# A minibinder for a Brevundimonas surface-adhesin E family protein

The target was a surface-adhesin E family protein from Brevundimonas.

Target sequence: MHNLLVAILFGSFTSATLQTEPATPPPERLDDAGVSDWLDTYIEMEGWAVIAADGVAVALGSPDGVIVRADGDLQAQIRHEYYRPTTIGPFQTSSNLQTRVIDCEERRHRVISMTLFEGHNLHGQLASQNNDSASWTTPSEGSVAYRVMNRVCRAPSEGESLPLAR

Starting binder: SDIEKILMEELKKMIKQIFNTYFQNGDDDDDDDGEEKIEKLQKMLEKLIKIYEEKTGKPATLSLIII

Folding the sequences together gives this model.
Amino acid sequence: MHNLLVAILFGSFTSATLQTEPATPPPERLDDAGVSDWLDTYIEMEGWAVIAADGVAVALGSPDGVIVRADGDLQAQIRHEYYRPTTIGPFQTSSNLQTRVIDCEERRHRVISMTLFEGHNLHGQLASQNNDSASWTTPSEGSVAYRVMNRVCRAPSEGESLPLAR
Amino acid sequence: SDIEKILMEELKKMIKQIFNTYFQNGDDDDDDDGEEKIEKLQKMLEKLIKIYEEKTGKPATLSLIII
């Protein structure tokens, strides 16, 4: 238990209740420009491209990480960077990394691997789950998962997102 | 120590249910039901953590867990 943060929270700084080490602040605005500025400042984007965003997170994909499986399904690495620490179970997480299998014909997916991280940028592993036999699910229309699936299954957009799976 | 093992296994099961609800289920139209289910599971997890700590005298250490 490191109580250095607690001691500093109780008045070690000149600002009232400010933390010793600034947490990553959320985007100042949740429009495209605000999220883009936030990504440029705090998120390590080397090898990653934005595929979707909503009011809680950005979903990133790895263009080089898309695999066409023998049955024609796509396998993709999907990373989420949360604007604010998010409680999942006993963990406070700011990013995760998932392996998804996507059936573009039936428009369904399954998550076969997931790792939660305490910090942004996949730092501070908290927990992982492997579920190679995960059941298929159909993402709800309008969800980030639906947008991720559609983006991975589409032809590539010029200068933007994940390339076409081979 | 048997009680510690039993309670730790129950904690892991609860965490698996929470992860499956958050990440594996793609419910199409039941937004409110999914959120309510997670809230119930979170409250049950908090209770189980308290029981673990009371019965074992130890903190429920869950970092670096593989489930």

All structures and effects described here are a model's predictions, plausible but unverified by experiment.

## The first helix and the tail

In this model, changing binder Ile15 to Phe and Ile66 to Lys appeared to leave the design far worse at binding. Ile15, in the first helix, had rested against target Pro90, while Ile66, in the tail, had grazed target Ser128. The mutant could not be placed reliably, so contacts offered no explanation.

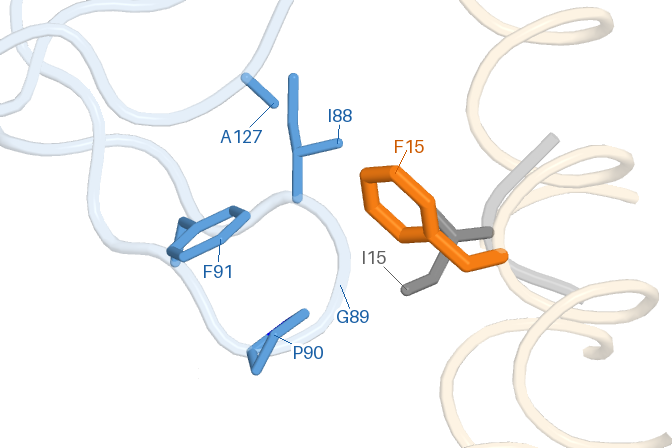
Binder Ile15 to Phe near target Ile88, Pro90 and Phe91, with the old side chain gray, the new one orange and target residues blue. These views use one predicted model apiece and draw its polar contacts as dashes; the description keeps to bonds found in a majority of the models.

When it came to Ile18 to Phe and Tyr22 to Asp, predicted binding became far worse. Ile18 had lain against target Gly89, and Tyr22 had covered target Ile88 while hydrogen-bonding to the Thr87 backbone. No dependable pose emerged, although a carboxylate would plausibly be a poor partner for that nonpolar side chain.

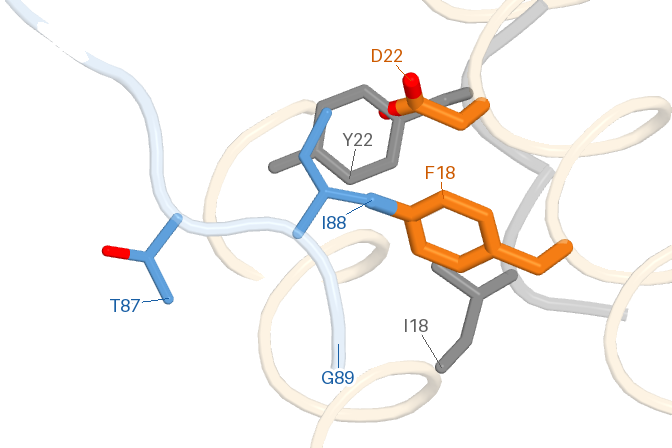
Binder Ile18 to Phe and Tyr22 to Asp beside target Thr87, Ile88 and Gly89.

The model said that Ile15 to Leu, Asn20 to Thr, Asp29 to Gln and Ile65 to Arg weakened the interface. The binder shifted, Leu15 only brushed target Pro90, and Thr20 lacked the hydrogen bond to target Gln129. Arg65 still bonded to the target backbone but gave up isoleucine's packing against Phe91 and Ala127, suggesting a cost in nonpolar contact.

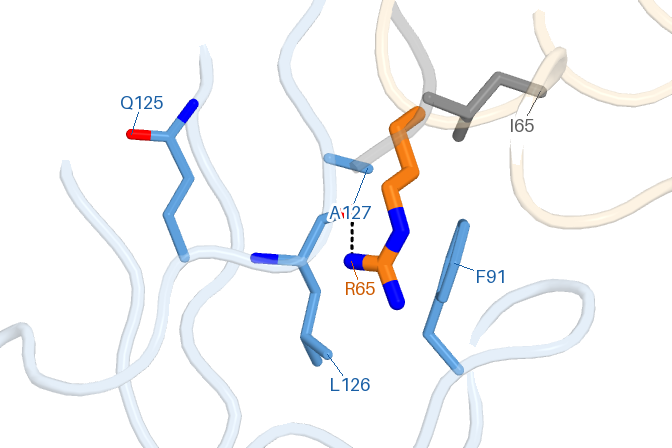
Binder Ile65 to Arg near target Phe91, Leu126 and Ala127.

As modelled, Phe19 to Tyr, Phe23 to Trp, Gln24 to Trp and Asn25 to Phe left the binder much poorer at binding. The two original phenylalanines had shared a hydrophobic patch around target Ile88 and Leu116. Four larger side chains may have crowded the helix face, but no trustworthy pose was available to confirm this.

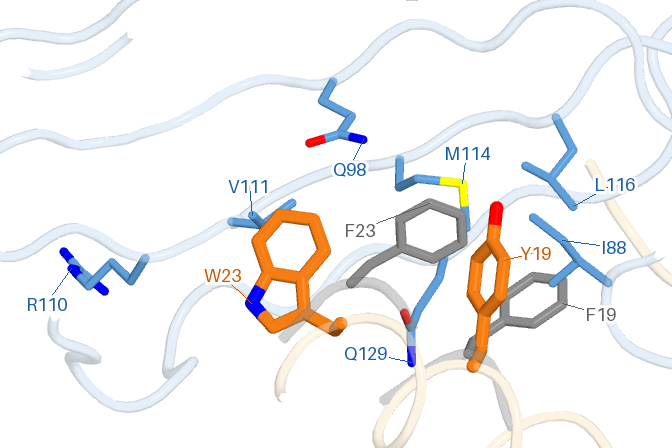
Binder Phe23 to Trp and Phe19 to Tyr, laid onto the earlier pose, near target Ile88, Met114 and Leu116.

## The helix end and the acidic loop

With Lys16 to Arg, Phe23 to Ile, Gly26 to Asp and Leu62 to Pro, predicted binding improved. Asp26, near the end of the first helix, formed a salt bridge with target Arg100 that glycine could not offer. In the shifted pose, Ile23 met target Val111 and Met114, and binder Asp27 gained hydrogen bonds to target His109, Thr137 and Ser140. These gains apparently outweighed the loss of Leu62 from target Pro90 and Phe91, although no substitution could be credited alone. This mutant became the baseline.

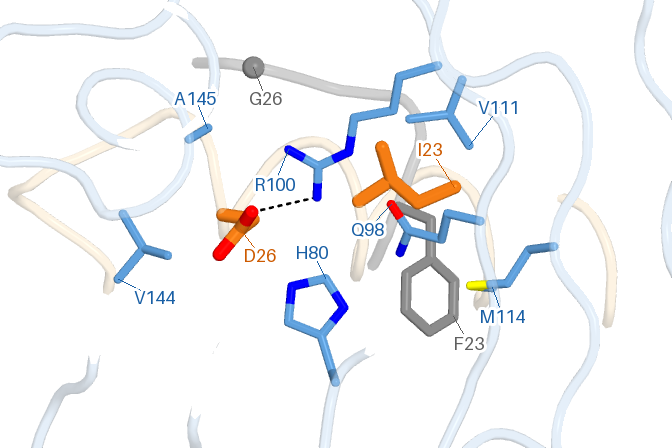
Binder Phe23 to Ile and Gly26 to Asp near target Arg100, Val111 and Met114.

According to the model, Arg16 to Glu, Phe19 to Met, Asp26 to Gly and Asp29 to Gly weakened the new baseline's interface. Met19 lacked the ring's contacts with target Ile88, Phe91 and Met114, and Gly29 left target Ser140 and Gly142. As the binder moved, its Asp27 took over the salt bridge to target Arg100 but released His109 and Thr137, suggesting that one aspartate could not do the work of two.

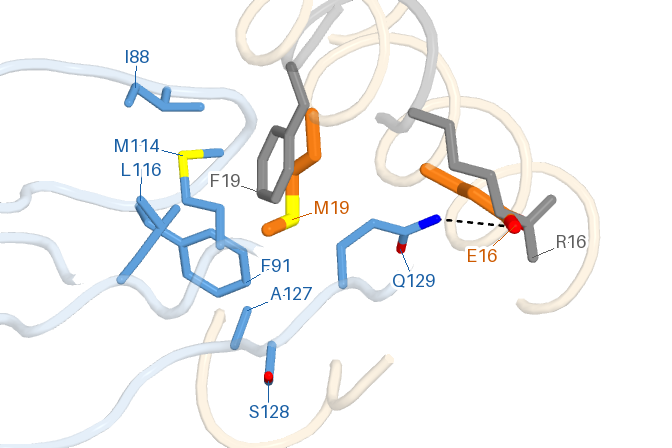
Binder Phe19 to Met and Arg16 to Glu near target Phe91, Leu116 and Gln129.

In this model, Arg16 to Asn, Phe19 to Tyr, Tyr22 to Arg and Leu45 to Gln appeared to make a far poorer binder. Phe19, Tyr22 and Leu45 had together covered the target from Ile88 to Phe91. More polar replacements probably suited that nonpolar stretch badly, though their placement remained uncertain.

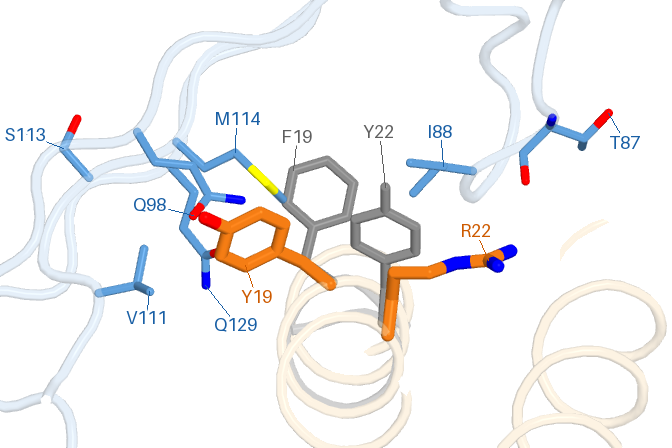
Binder Phe19 to Tyr and Tyr22 to Arg, laid onto the earlier pose, near target Thr87, Ile88 and Met114.

As for Asp28 to Phe, Asp29 to Glu, Leu64 to Tyr and Ile67 to Arg, computed binding fell sharply. Glu29 lost aspartate's hold on target Ser140 and Gly142, and binder Asp27 lost its bond to target His109. Tail positions 65 and 67 also stopped pairing with the backbone of target Ser128, so two separate attachments seemed to loosen together.

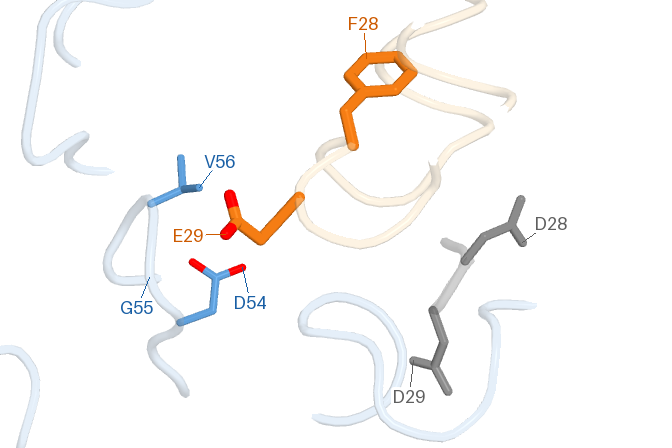
Binder Asp29 to Glu and Asp28 to Phe near target Asp54, Gly55 and Val56, with the old binder laid onto the new pose.

The model indicated that Ile15 to Tyr, Ile23 to Leu, Asp26 to Leu and Leu45 to Tyr greatly weakened the interface. No reliable pose was found. Leucine could not preserve the salt bridge to target Arg100, and two tyrosines may have been difficult to accommodate around target Pro90.

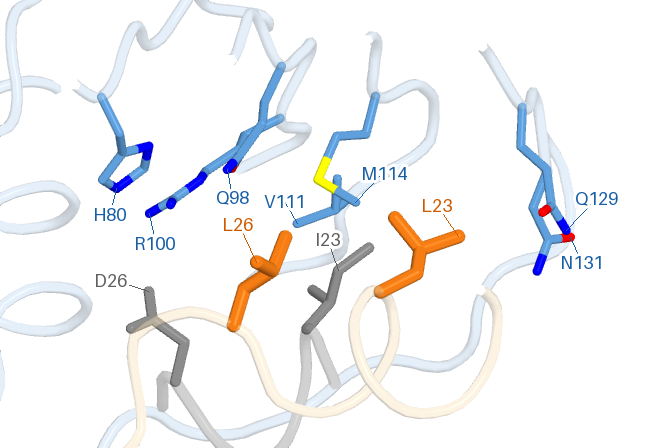
Binder Asp26 to Leu and Ile23 to Leu near target Arg100, Val111 and Met114.

## The target's Pro90 loop and nearby strands

Modelled together, Ile18 to Phe, Asn20 to Glu, Gln42 to Lys and Leu64 to Tyr left the design far worse at binding. Tyr64 gained packing from target Gln125 to Ala127 and a hydrogen bond to Ser128. However, Lys42, in the second helix, lost glutamine's bond to the target Gly89 backbone, and binder Asp29 disengaged. This exchange did not readily explain so large a decline.

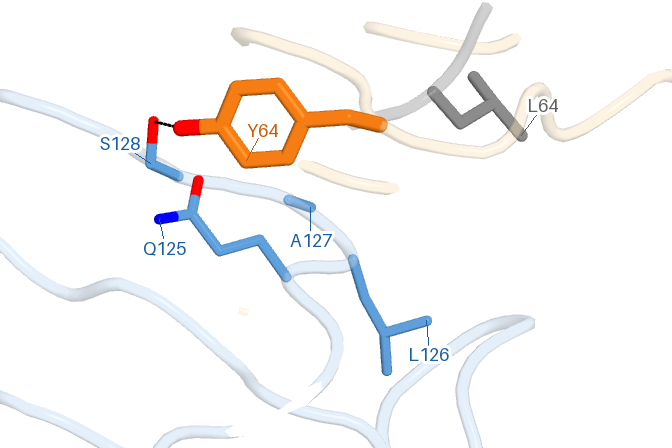
Binder Leu64 to Tyr beside target Gln125 through Ser128, with the old binder laid onto the new pose.

When it came to Gln42 to Phe and Ile65 to Val, expected binding dropped steeply. The mutant had no convincing placement. Phenylalanine could not donate glutamine's hydrogen bond to target Gly89, whereas valine could in principle keep the backbone pairing with target Ser128, making position 42 the likelier cause.

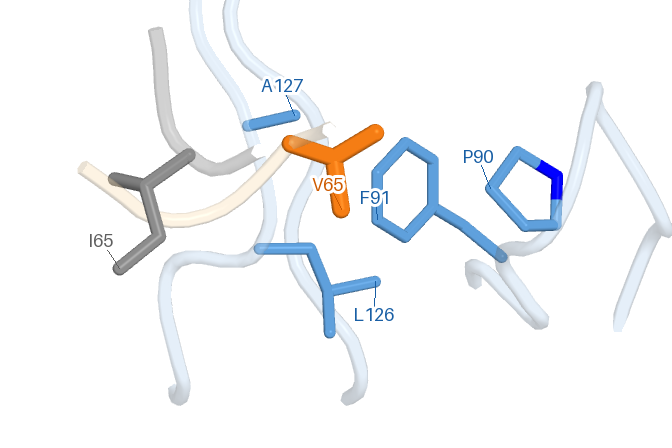
Binder Ile65 to Val, laid onto the earlier pose, near target Pro90, Phe91 and Ala127.

The model said that Ile15 to Ala, Arg16 to Gln, Ile23 to Val and Asp28 to Glu weakened the interface severely. Ala15 still reached target Pro90, but the shorter Val23 kept only target Met114, losing Val111. Binder Phe19 slid from target Ile88 and Phe91 toward Ala127 and Ser128, so the smaller side chains may have let the helix settle less favorably.

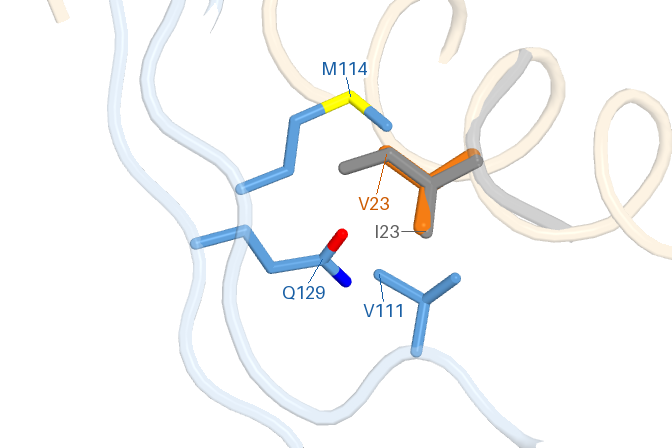
Binder Ile23 to Val near target Val111, Met114 and Gln129, with the old binder laid onto the new pose.

In this model, Ile15 to Phe, Phe19 to Ile, Tyr22 to His and Ile67 to Val appeared to leave the design better at binding. Where Ile15 had met only target Pro90, Phe15 spread from Ile88 to Phe91 and onto Leu116 and Ala127. Ile19 retained only target Gln129, His22 stayed against target Ile88, and Val67 added contact with Gln129 while keeping its backbone pairing. This mutant became the baseline.

Phe15 had fared badly earlier, alongside Phe19 and Lys66. Perhaps the patch had room for only one of the two rings, although the designs differed elsewhere too.

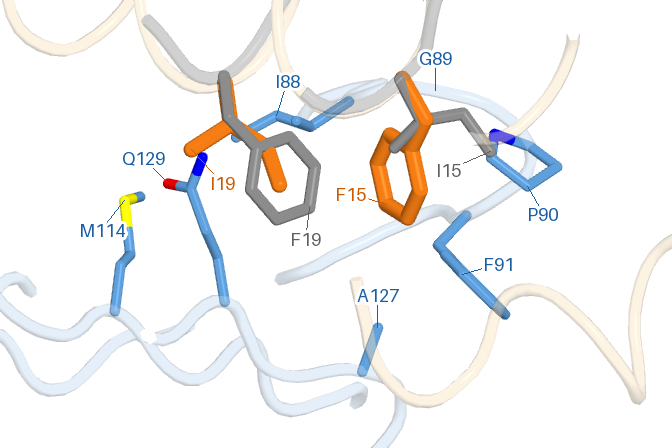
Binder Ile15 to Phe and Phe19 to Ile near target Ile88, Pro90, Phe91 and Gln129.

With Asp28 to Pro, Gln42 to Asn, Leu45 to Tyr and Ile49 to Thr, predicted binding fell far below that baseline. Gln42 and Leu45 had both rested against target Gly89. A shorter amide might have missed its backbone, and tyrosine might have crowded it, but the pose was too uncertain to tell.

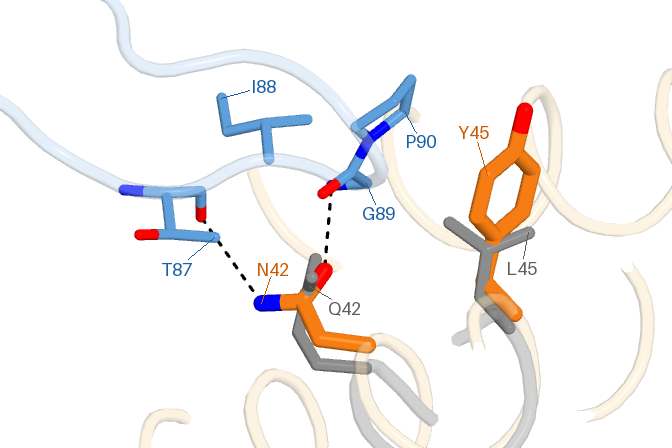
Binder Gln42 to Asn and Leu45 to Tyr beside target Thr87 through Pro90.

## The tail and the loop beside target Ser140

According to the model, Arg16 to Ala, Asp28 to Ser, Ile66 to Ala and Val67 to Lys weakened the interface. Ala66 found target Phe91, but Lys67 came away, and neither it nor binder Ile65 paired with the target Ser128 backbone. Binder Asn20 also lost its bond to target Gln129. The new packing apparently could not replace these hydrogen bonds.

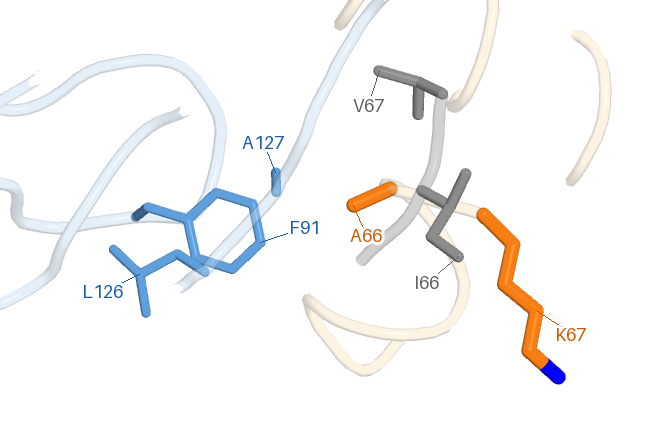
Binder Ile66 to Ala and Val67 to Lys near target Phe91, Leu126 and Ala127, with the old binder laid onto the new pose.

As modelled, Asp29 to Thr and Asp31 to Thr left the design better at binding. Thr29 extended its contact from target Gly142 to Ser143, while position 31 remained without a steady partner. Binder Asp26 gained a backbone hydrogen bond to Ser143, although Phe15 left target Leu116. A closer loop fit or less crowding of negative charge may have helped, and both substitutions were kept.

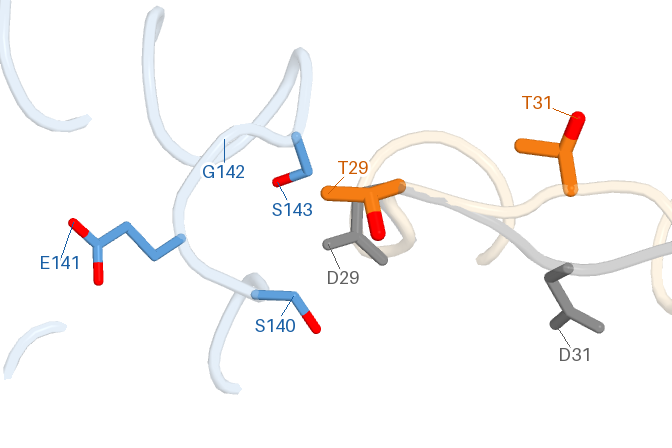
Binder Asp29 to Thr and Asp31 to Thr with target Ser140 through Ser143.

## The interface as a whole

The mutant carrying Thr29 and Thr31 was the best overall, with a confidently modelled interface and far better predicted binding than the start. It also inherited Phe15, Arg16, Ile19, His22, Ile23, Asp26, Pro62 and Val67.

Final binder: SDIEKILMEELKKMFRQIINTHIQNDDDTDTDDGEEKIEKLQKMLEKLIKIYEEKTGKPATPSLIIV

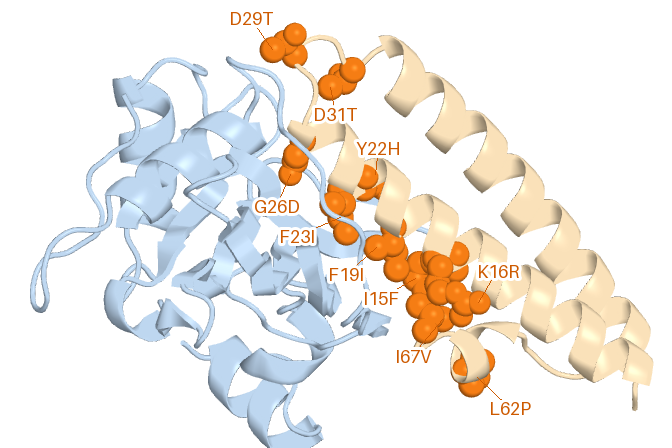
The whole final complex, with the target pale blue, the binder pale orange and side chains that differ from the start as orange spheres.

The predictions favored a largely nonpolar helix face, with phenylalanine at binder position 15 over target Ile88 to Phe91, a smaller aliphatic residue at 19, and isoleucine at 23 against target Val111 and Met114. They favored aspartates at 26 and 27, the first for target Arg100 and the second for His109 and Thr137, followed by threonine at 29 against target Gly142 and Ser143. Amides at binder positions 20 and 42 bonded to target Gln129 and Gly89, respectively, and an aliphatic tail paired with the target Ser128 backbone.

Because substitutions always came in groups, individual preferences remained inferences. Within that limit, the predictions argued against removing the binder's Asp26, replacing Gln42 or Leu45, loading the first helix with additional aromatic rings, or putting lysine or arginine at positions 65 to 67.